Substitutions in a minibinder against a bacterial BolA protein

A tyrosine stands out from a helix of the target, a bacterial BolA family transcriptional regulator, close to the edge of a beta strand. An 86-residue minibinder is modeled against this surface. All structures and effects on binding described here are computed estimates, and none has been tested by experiment.

Target sequence: MELRERIENRLRDKLAAERVEIVDESHLHVGHEGARGGGGHLRAVIVSDRFAGQSAVERQRMVYGVLADEMKAEIHALSMQTLTPDEWNQQD

Starting binder sequence: MTVRIISKSEDGDDVIYDLEVEKDGETRRREIALEKSMTADEVAEWLAAWFPDVASDEEGARALLRAAELAMEPGEPGELEIPISN

Predicted complex (target, then binder):
């Protein structure tokens, strides 16, 4: 199973997320190790009711807890946006 | 090994740091959310979770603590290099 798919499935399961979008941005990093190896430079949008009442730090802690193994070796760069469904709907 | 604070931005009560760590020829970069109320010790533990391969080494863990101390200083850091081998 591809890294991106594996991460998506775990986030949906562990955070009961209603939306998980993961984009591999490795091709956007010129002159870095990620460009040579491919993968590992990810941008994630995660929407979950479990983020309600949580600070940005708390939300990152929840996500990072799910992805701890991948952060050790497979994920070189990670950017994330963590939203409640209300916050997601208000972005339009 | 080096730890660089690339940028700092504020989002309400949170501060988002763009950190880059270079170790053994490999570079890792993370956008990390911090709360303004966090102590340096709390930040250091948080950074260790983001850089587990660095934190598993005693010298790396001290470097992350030093980075946390600098991250909690007021003002905009610009681009800072943090010495790792003290």

Initially, the binder's third strand runs past target H76 and S79 toward A56 and V57, while its first helix faces target Q60, R61 and the tyrosine, Y64. Each mutant is made from the template, meaning the best design so far, and its substitutions are kept only if predicted binding improves.

1. E31Q changes a third-strand glutamate that rests against target S79 and hydrogen-bonds to it, while its backbone bonds to target Q60. The modeled complex is likely no different in strength from the template's. Glutamine trades the S79 bond for one to the backbone of target M80, and binder W50 loses contact with target M71. The negative charge appears dispensable.

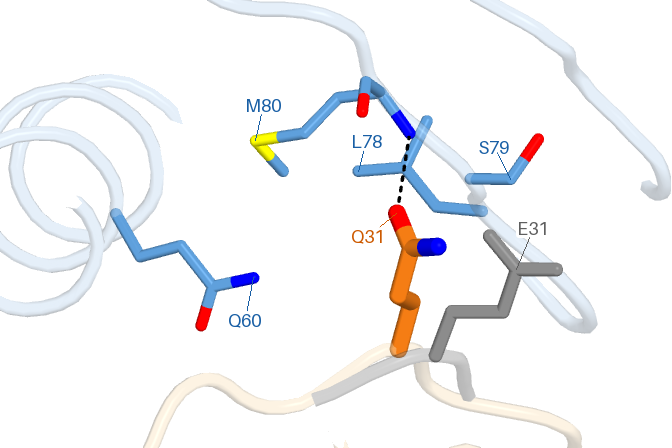
E31Q beside target Q60, L78, S79 and M80, with the old side chain gray, the new one orange and target residues blue. The close-ups each come from a single predicted structure, whose polar contacts are dashed; only those that persist from model to model count as bonds in the text.

2. P52Y replaces a second-helix proline that grazes target Y64. The predicted bottom line: binding unaffected. The new ring lies against target K72, but binder R28 loses its hydrogen bond to that residue's backbone, so gain and loss may cancel.

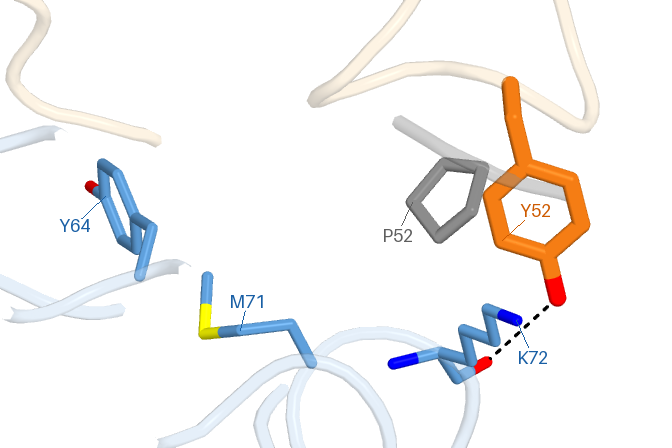
P52Y near target Y64, M71 and K72.

3. A33V enlarges a third-strand alanine that sits against target A56, V57 and Q60, its backbone bonded to Q60. The mutant's computed affinity probably rises above the template's, and it becomes the new template. Valine keeps the same partners, although binder D14 no longer leans on A56. Its branched, nonpolar side chain plausibly fills this patch more snugly.

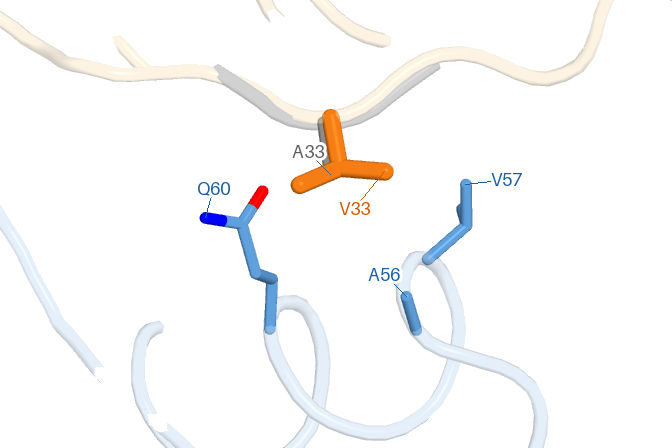
A33V with target A56, V57 and Q60.

4. D53N removes the charge from a second-helix aspartate that only brushes target K72. The mutant is predicted to bind about equally. Asparagine finds no lasting partner, while binder R28 gains contact with target A73 and bonds to the backbones of A73 and I75. Extra contacts evidently need not improve a design.

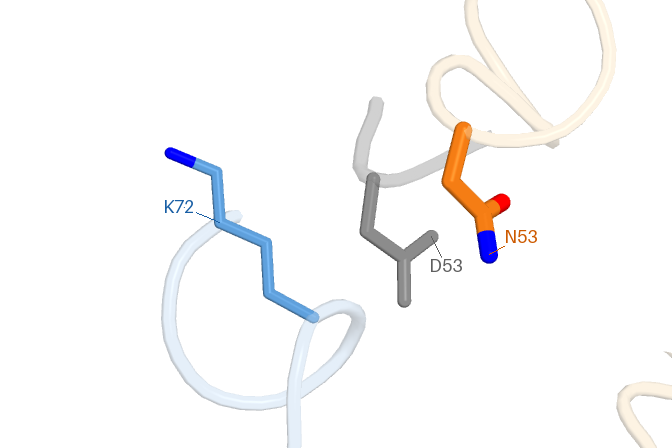
D53N near target K72.

5. R28Y, R29L and I32F all alter the third strand. Binder R28 bonds to the backbone of target K72, R29 pairs its backbone with target H76 and L78 and touches A77, and I32 skims target Q60. The complex is predicted to be far looser than the template's. No reliable binding arrangement emerges, so contacts cannot explain the loss or single out a substitution.

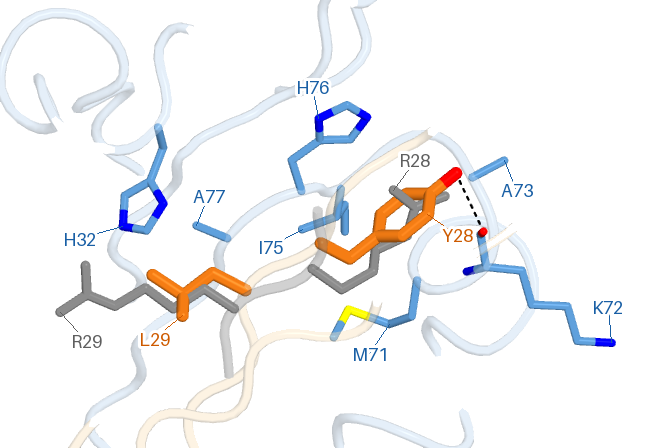
R28Y and R29L near target K72, A73, H76 and A77.

6. I32Y changes the isoleucine that skims target Q60, and W50T shrinks a first-helix tryptophan lying against target Q60 and M71. The bottom line is poorer predicted binding. Both new side chains meet target Y64, as do binder W46 and the backbone of E31. However, binder R29 and E31 lose their backbone pairing with target L78, and V33 stops packing against Q60. Gathering around the tyrosine may come at the cost of strand alignment.

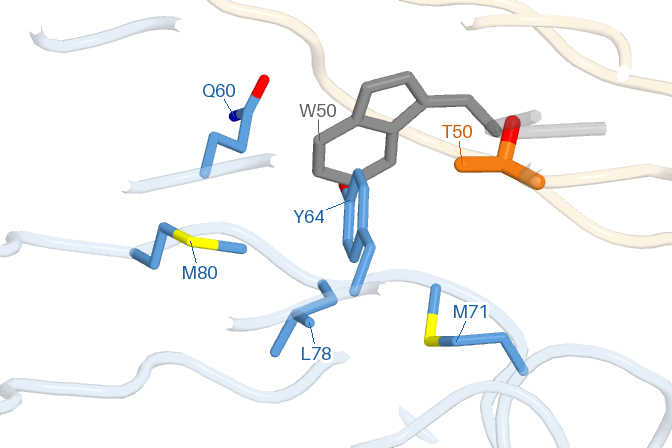
W50T among target Q60, Y64, M71 and L78.

7. W50A trims the same tryptophan from target Q60 and M71, while E76D shortens a binder loop residue with no lasting target contact. Predicted affinity probably stays level with the template's. A50 touches target Y64, as do binder I32 and the backbone of E31, and binder P52 reaches M71. These contacts may compensate for the missing ring.

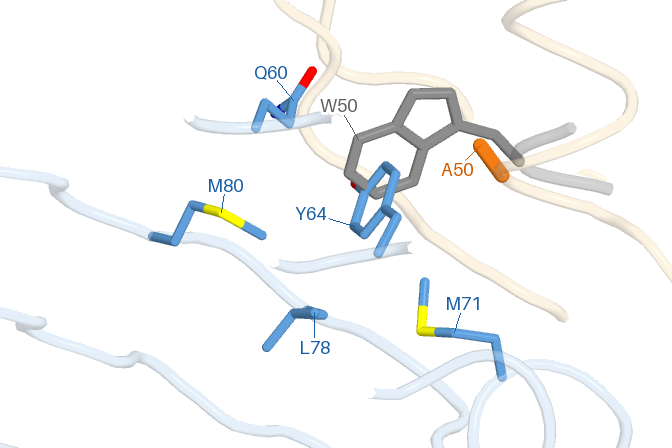
W50A among target Q60, Y64, M71 and L78.

8. G25F, E35F and A49R come together. Binder G25 lies in a loop without a steady partner, E35 on the third strand bonds to target S55 and touches V57, and the backbone of first-helix A49 bonds to target Y64. The mutant is expected to bind far worse. It cannot be placed reliably on the target, leaving the cause unresolved. Crowding at the interface and loss of glycine's flexibility are both possible.

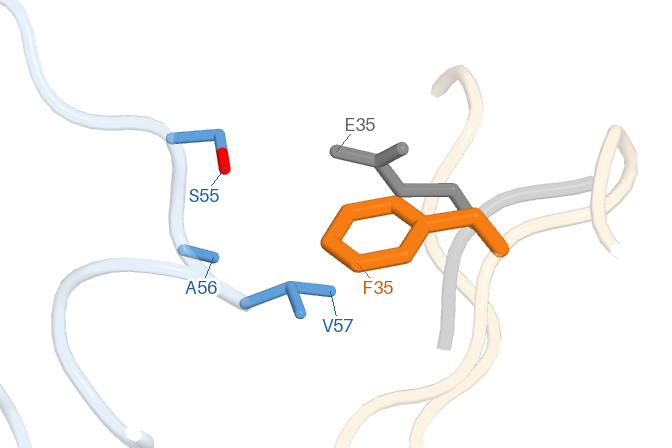
E35F, laid onto the template's pose, beside target S55, A56 and V57.

9. K23R changes a second-strand lysine with no persistent target contact, and W46M replaces a first-helix tryptophan covering target V57, Q60 and R61. The modeled complex is likely about as tight as the template's. Methionine only grazes V57 and Q60, and the backbone of binder E31 loses its bond to Q60. The large ring seems less necessary than its contacts suggest.

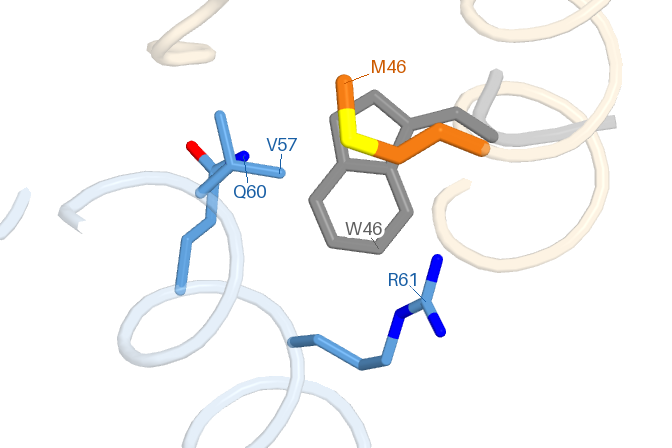
W46M facing target V57, Q60 and R61.

10. R30M, E31F and E35P replace charged third-strand residues. Binder R30 bonds to the backbones of target M71, I75 and H76, E31 engages target Q60, L78 and S79, and E35 meets target S55 and V57. The computed bottom line: much poorer binding. No dependable model of the complex results. Methionine cannot donate arginine's hydrogen bonds, and proline can disrupt a strand, but the effects cannot be separated here.

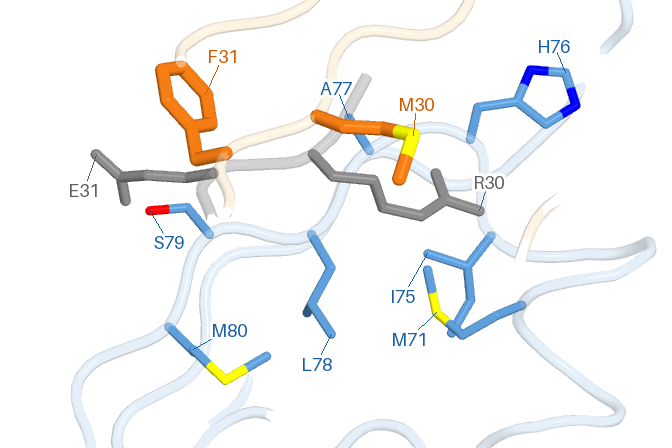
R30M and E31F alongside target M71, I75, H76, L78 and S79.

11. W46M and W50A remove the tryptophans that together cover target V57, Q60, R61 and M71, while P74M changes a binder loop residue lacking a steady partner. Predicted affinity rises far above the template's, and all three substitutions are carried forward. M46 lies against target Q60, R61 and Y64, and binder A49 and A50 also pack against Y64. Binder P52 reaches target M71 and D53 reaches K72, although the bonds from E31 to Q60 and E35 to S55 disappear. Neither tryptophan substitution helps in the earlier mutants, so removing both may let the helix settle around the tyrosine. M74 has no lasting target contact, but an indirect contribution cannot be excluded.

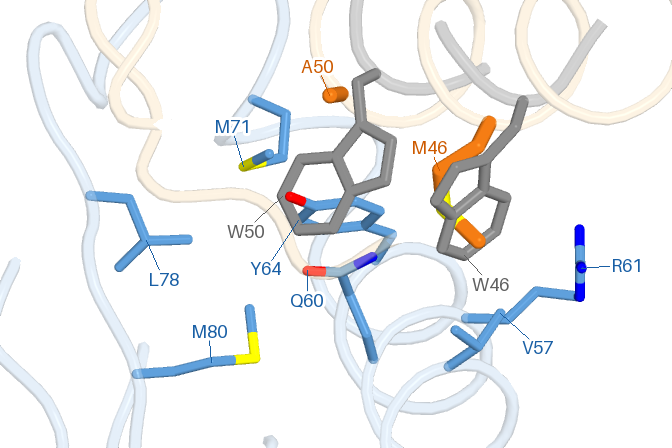
W46M and W50A opposite target Q60, R61, Y64 and M71.

12. R29K changes the third-strand arginine that touches target A77 and pairs through its backbone with H76 and L78. In the model, the mutant probably binds about equally. Lysine preserves all of these contacts, which makes sense for a similar side chain at a position that bonds through its main chain.

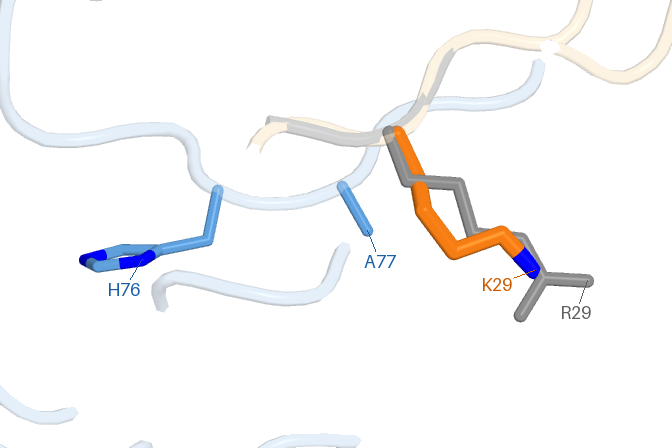
R29K next to target H76 and A77.

13. K23R and D53N now come as a pair. Binder K23 still has no steady partner, and D53 rests against target K72. The modeled complex is likely tighter than the template's, so this mutant takes over as template. R23 stays out of lasting contact and N53 still touches K72, so the contacts do not explain the gain. Nor does simple charge pairing, which would favor aspartate beside lysine, and neither substitution can take sole credit.

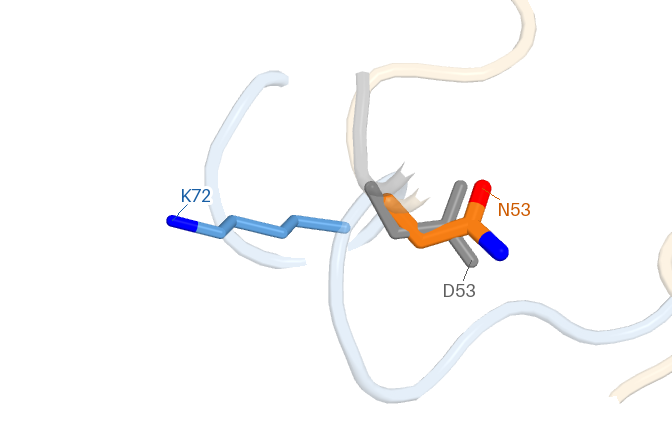
D53N beside target K72.

14. R30Y, I32L and N53D are combined. Binder R30 bonds to the backbones of target M71, I75 and H76, I32 brushes target Q60 and Y64, and N53 touches target K72. The bottom line is far poorer predicted binding. Y30 packs against M71 and L78 but retains only the I75 bond. L32 meets Y64, D53 stays on K72, and binder R28 gains a bond to the M71 backbone. Meanwhile, binder R29 leaves target A77, and V33 leaves A56 and V57. Losing arginine's grip may shift the strand, though the other substitutions could share the blame.

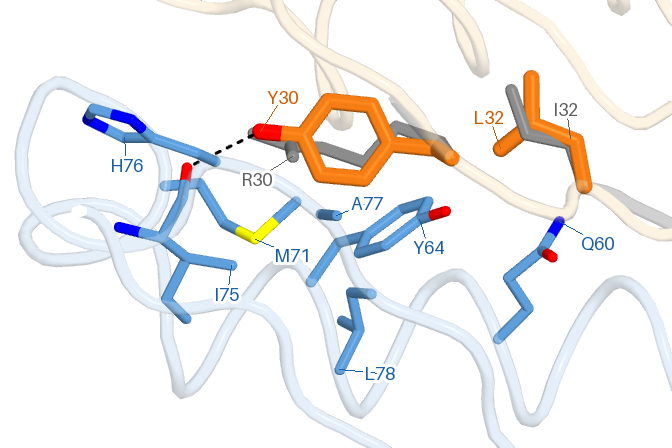
R30Y and I32L with target Q60, Y64, M71, I75, H76 and L78.

15. E31Q is tried on the current template, where the glutamate pairs its backbone with target L78 and leans on S79. Computed affinity probably stays level. Glutamine does the same work, again suggesting that charge matters little here.

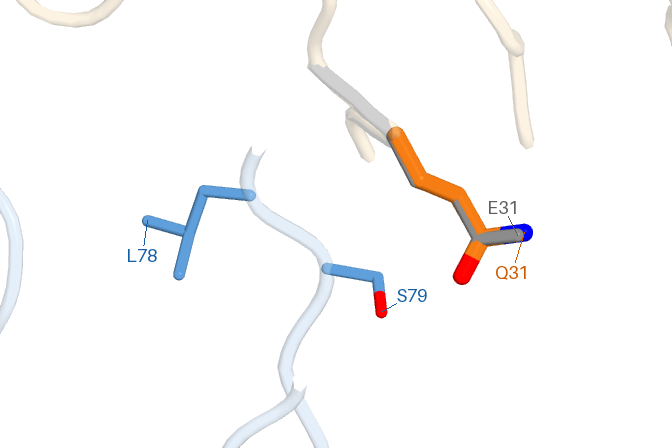
E31Q next to target L78 and S79.

16. R28K, E31K and I32Q alter the third strand, where R28 touches target H76, E31 meets target L78 and S79, and I32 lightly contacts target Q60 and Y64. The mutant is predicted to bind worse. K28 bonds to the backbone of target A73, K31 keeps the glutamate's contacts, and Q32 bonds to Y64. These contacts give no clear cause, though partly burying a polar glutamine or reversing a charge could be costly.

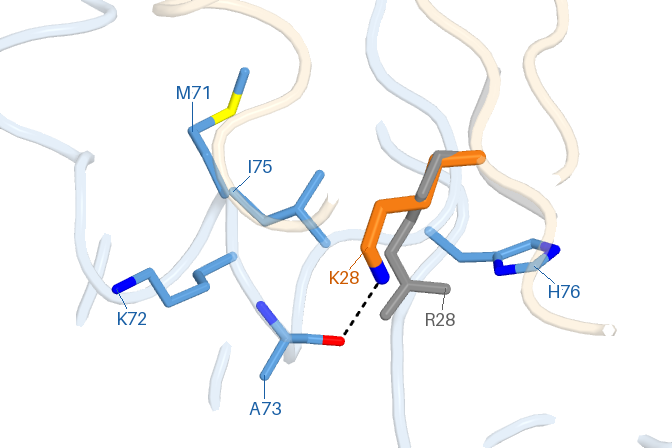
R28K near target K72, A73 and H76.

The best design overall is mutant 13, which carries K23R, A33V, W46M, W50A, D53N and P74M. Its interface is modeled with confidence, and it is predicted to bind far better than the starting binder.

Final binder sequence: MTVRIISKSEDGDDVIYDLEVERDGETRRREIVLEKSMTADEVAEMLAAAFPNVASDEEGARALLRAAELAMEMGEPGELEIPISN

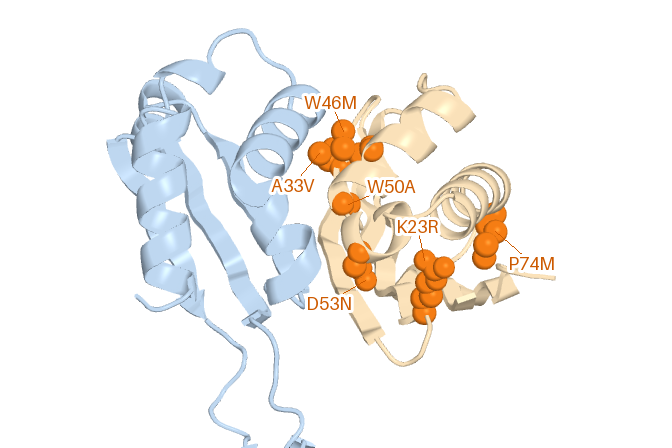
The final complex, with the target pale blue, the binder pale orange and side chains that differ from the start as orange spheres.

Against this target, the predictions favor a binder strand whose backbone at positions 29 and 31 pairs with target H76 and L78. Similar side chains are tolerated there: arginine or lysine at 29, glutamate or glutamine at 31. Arginine at 30 appears worth keeping for its bonds to the target backbone at M71, I75 and H76, although it is never changed alone. At 33, the compact, nonpolar valine is preferred to alanine against target A56, V57 and Q60.

On the binder's helices, the predictions favor flexible methionine at 46 together with small alanines at 49 and 50 around target Y64, while P52 and N53 cover target M71 and K72. R23 and M74 accompany predicted gains without a clear role at the interface. The models disfavor changing several third-strand residues at once, and every mutant that puts an aromatic residue on that strand fares worse, though always alongside other substitutions. They also suggest avoiding new contacts that come at the expense of backbone pairing or the packing of V33.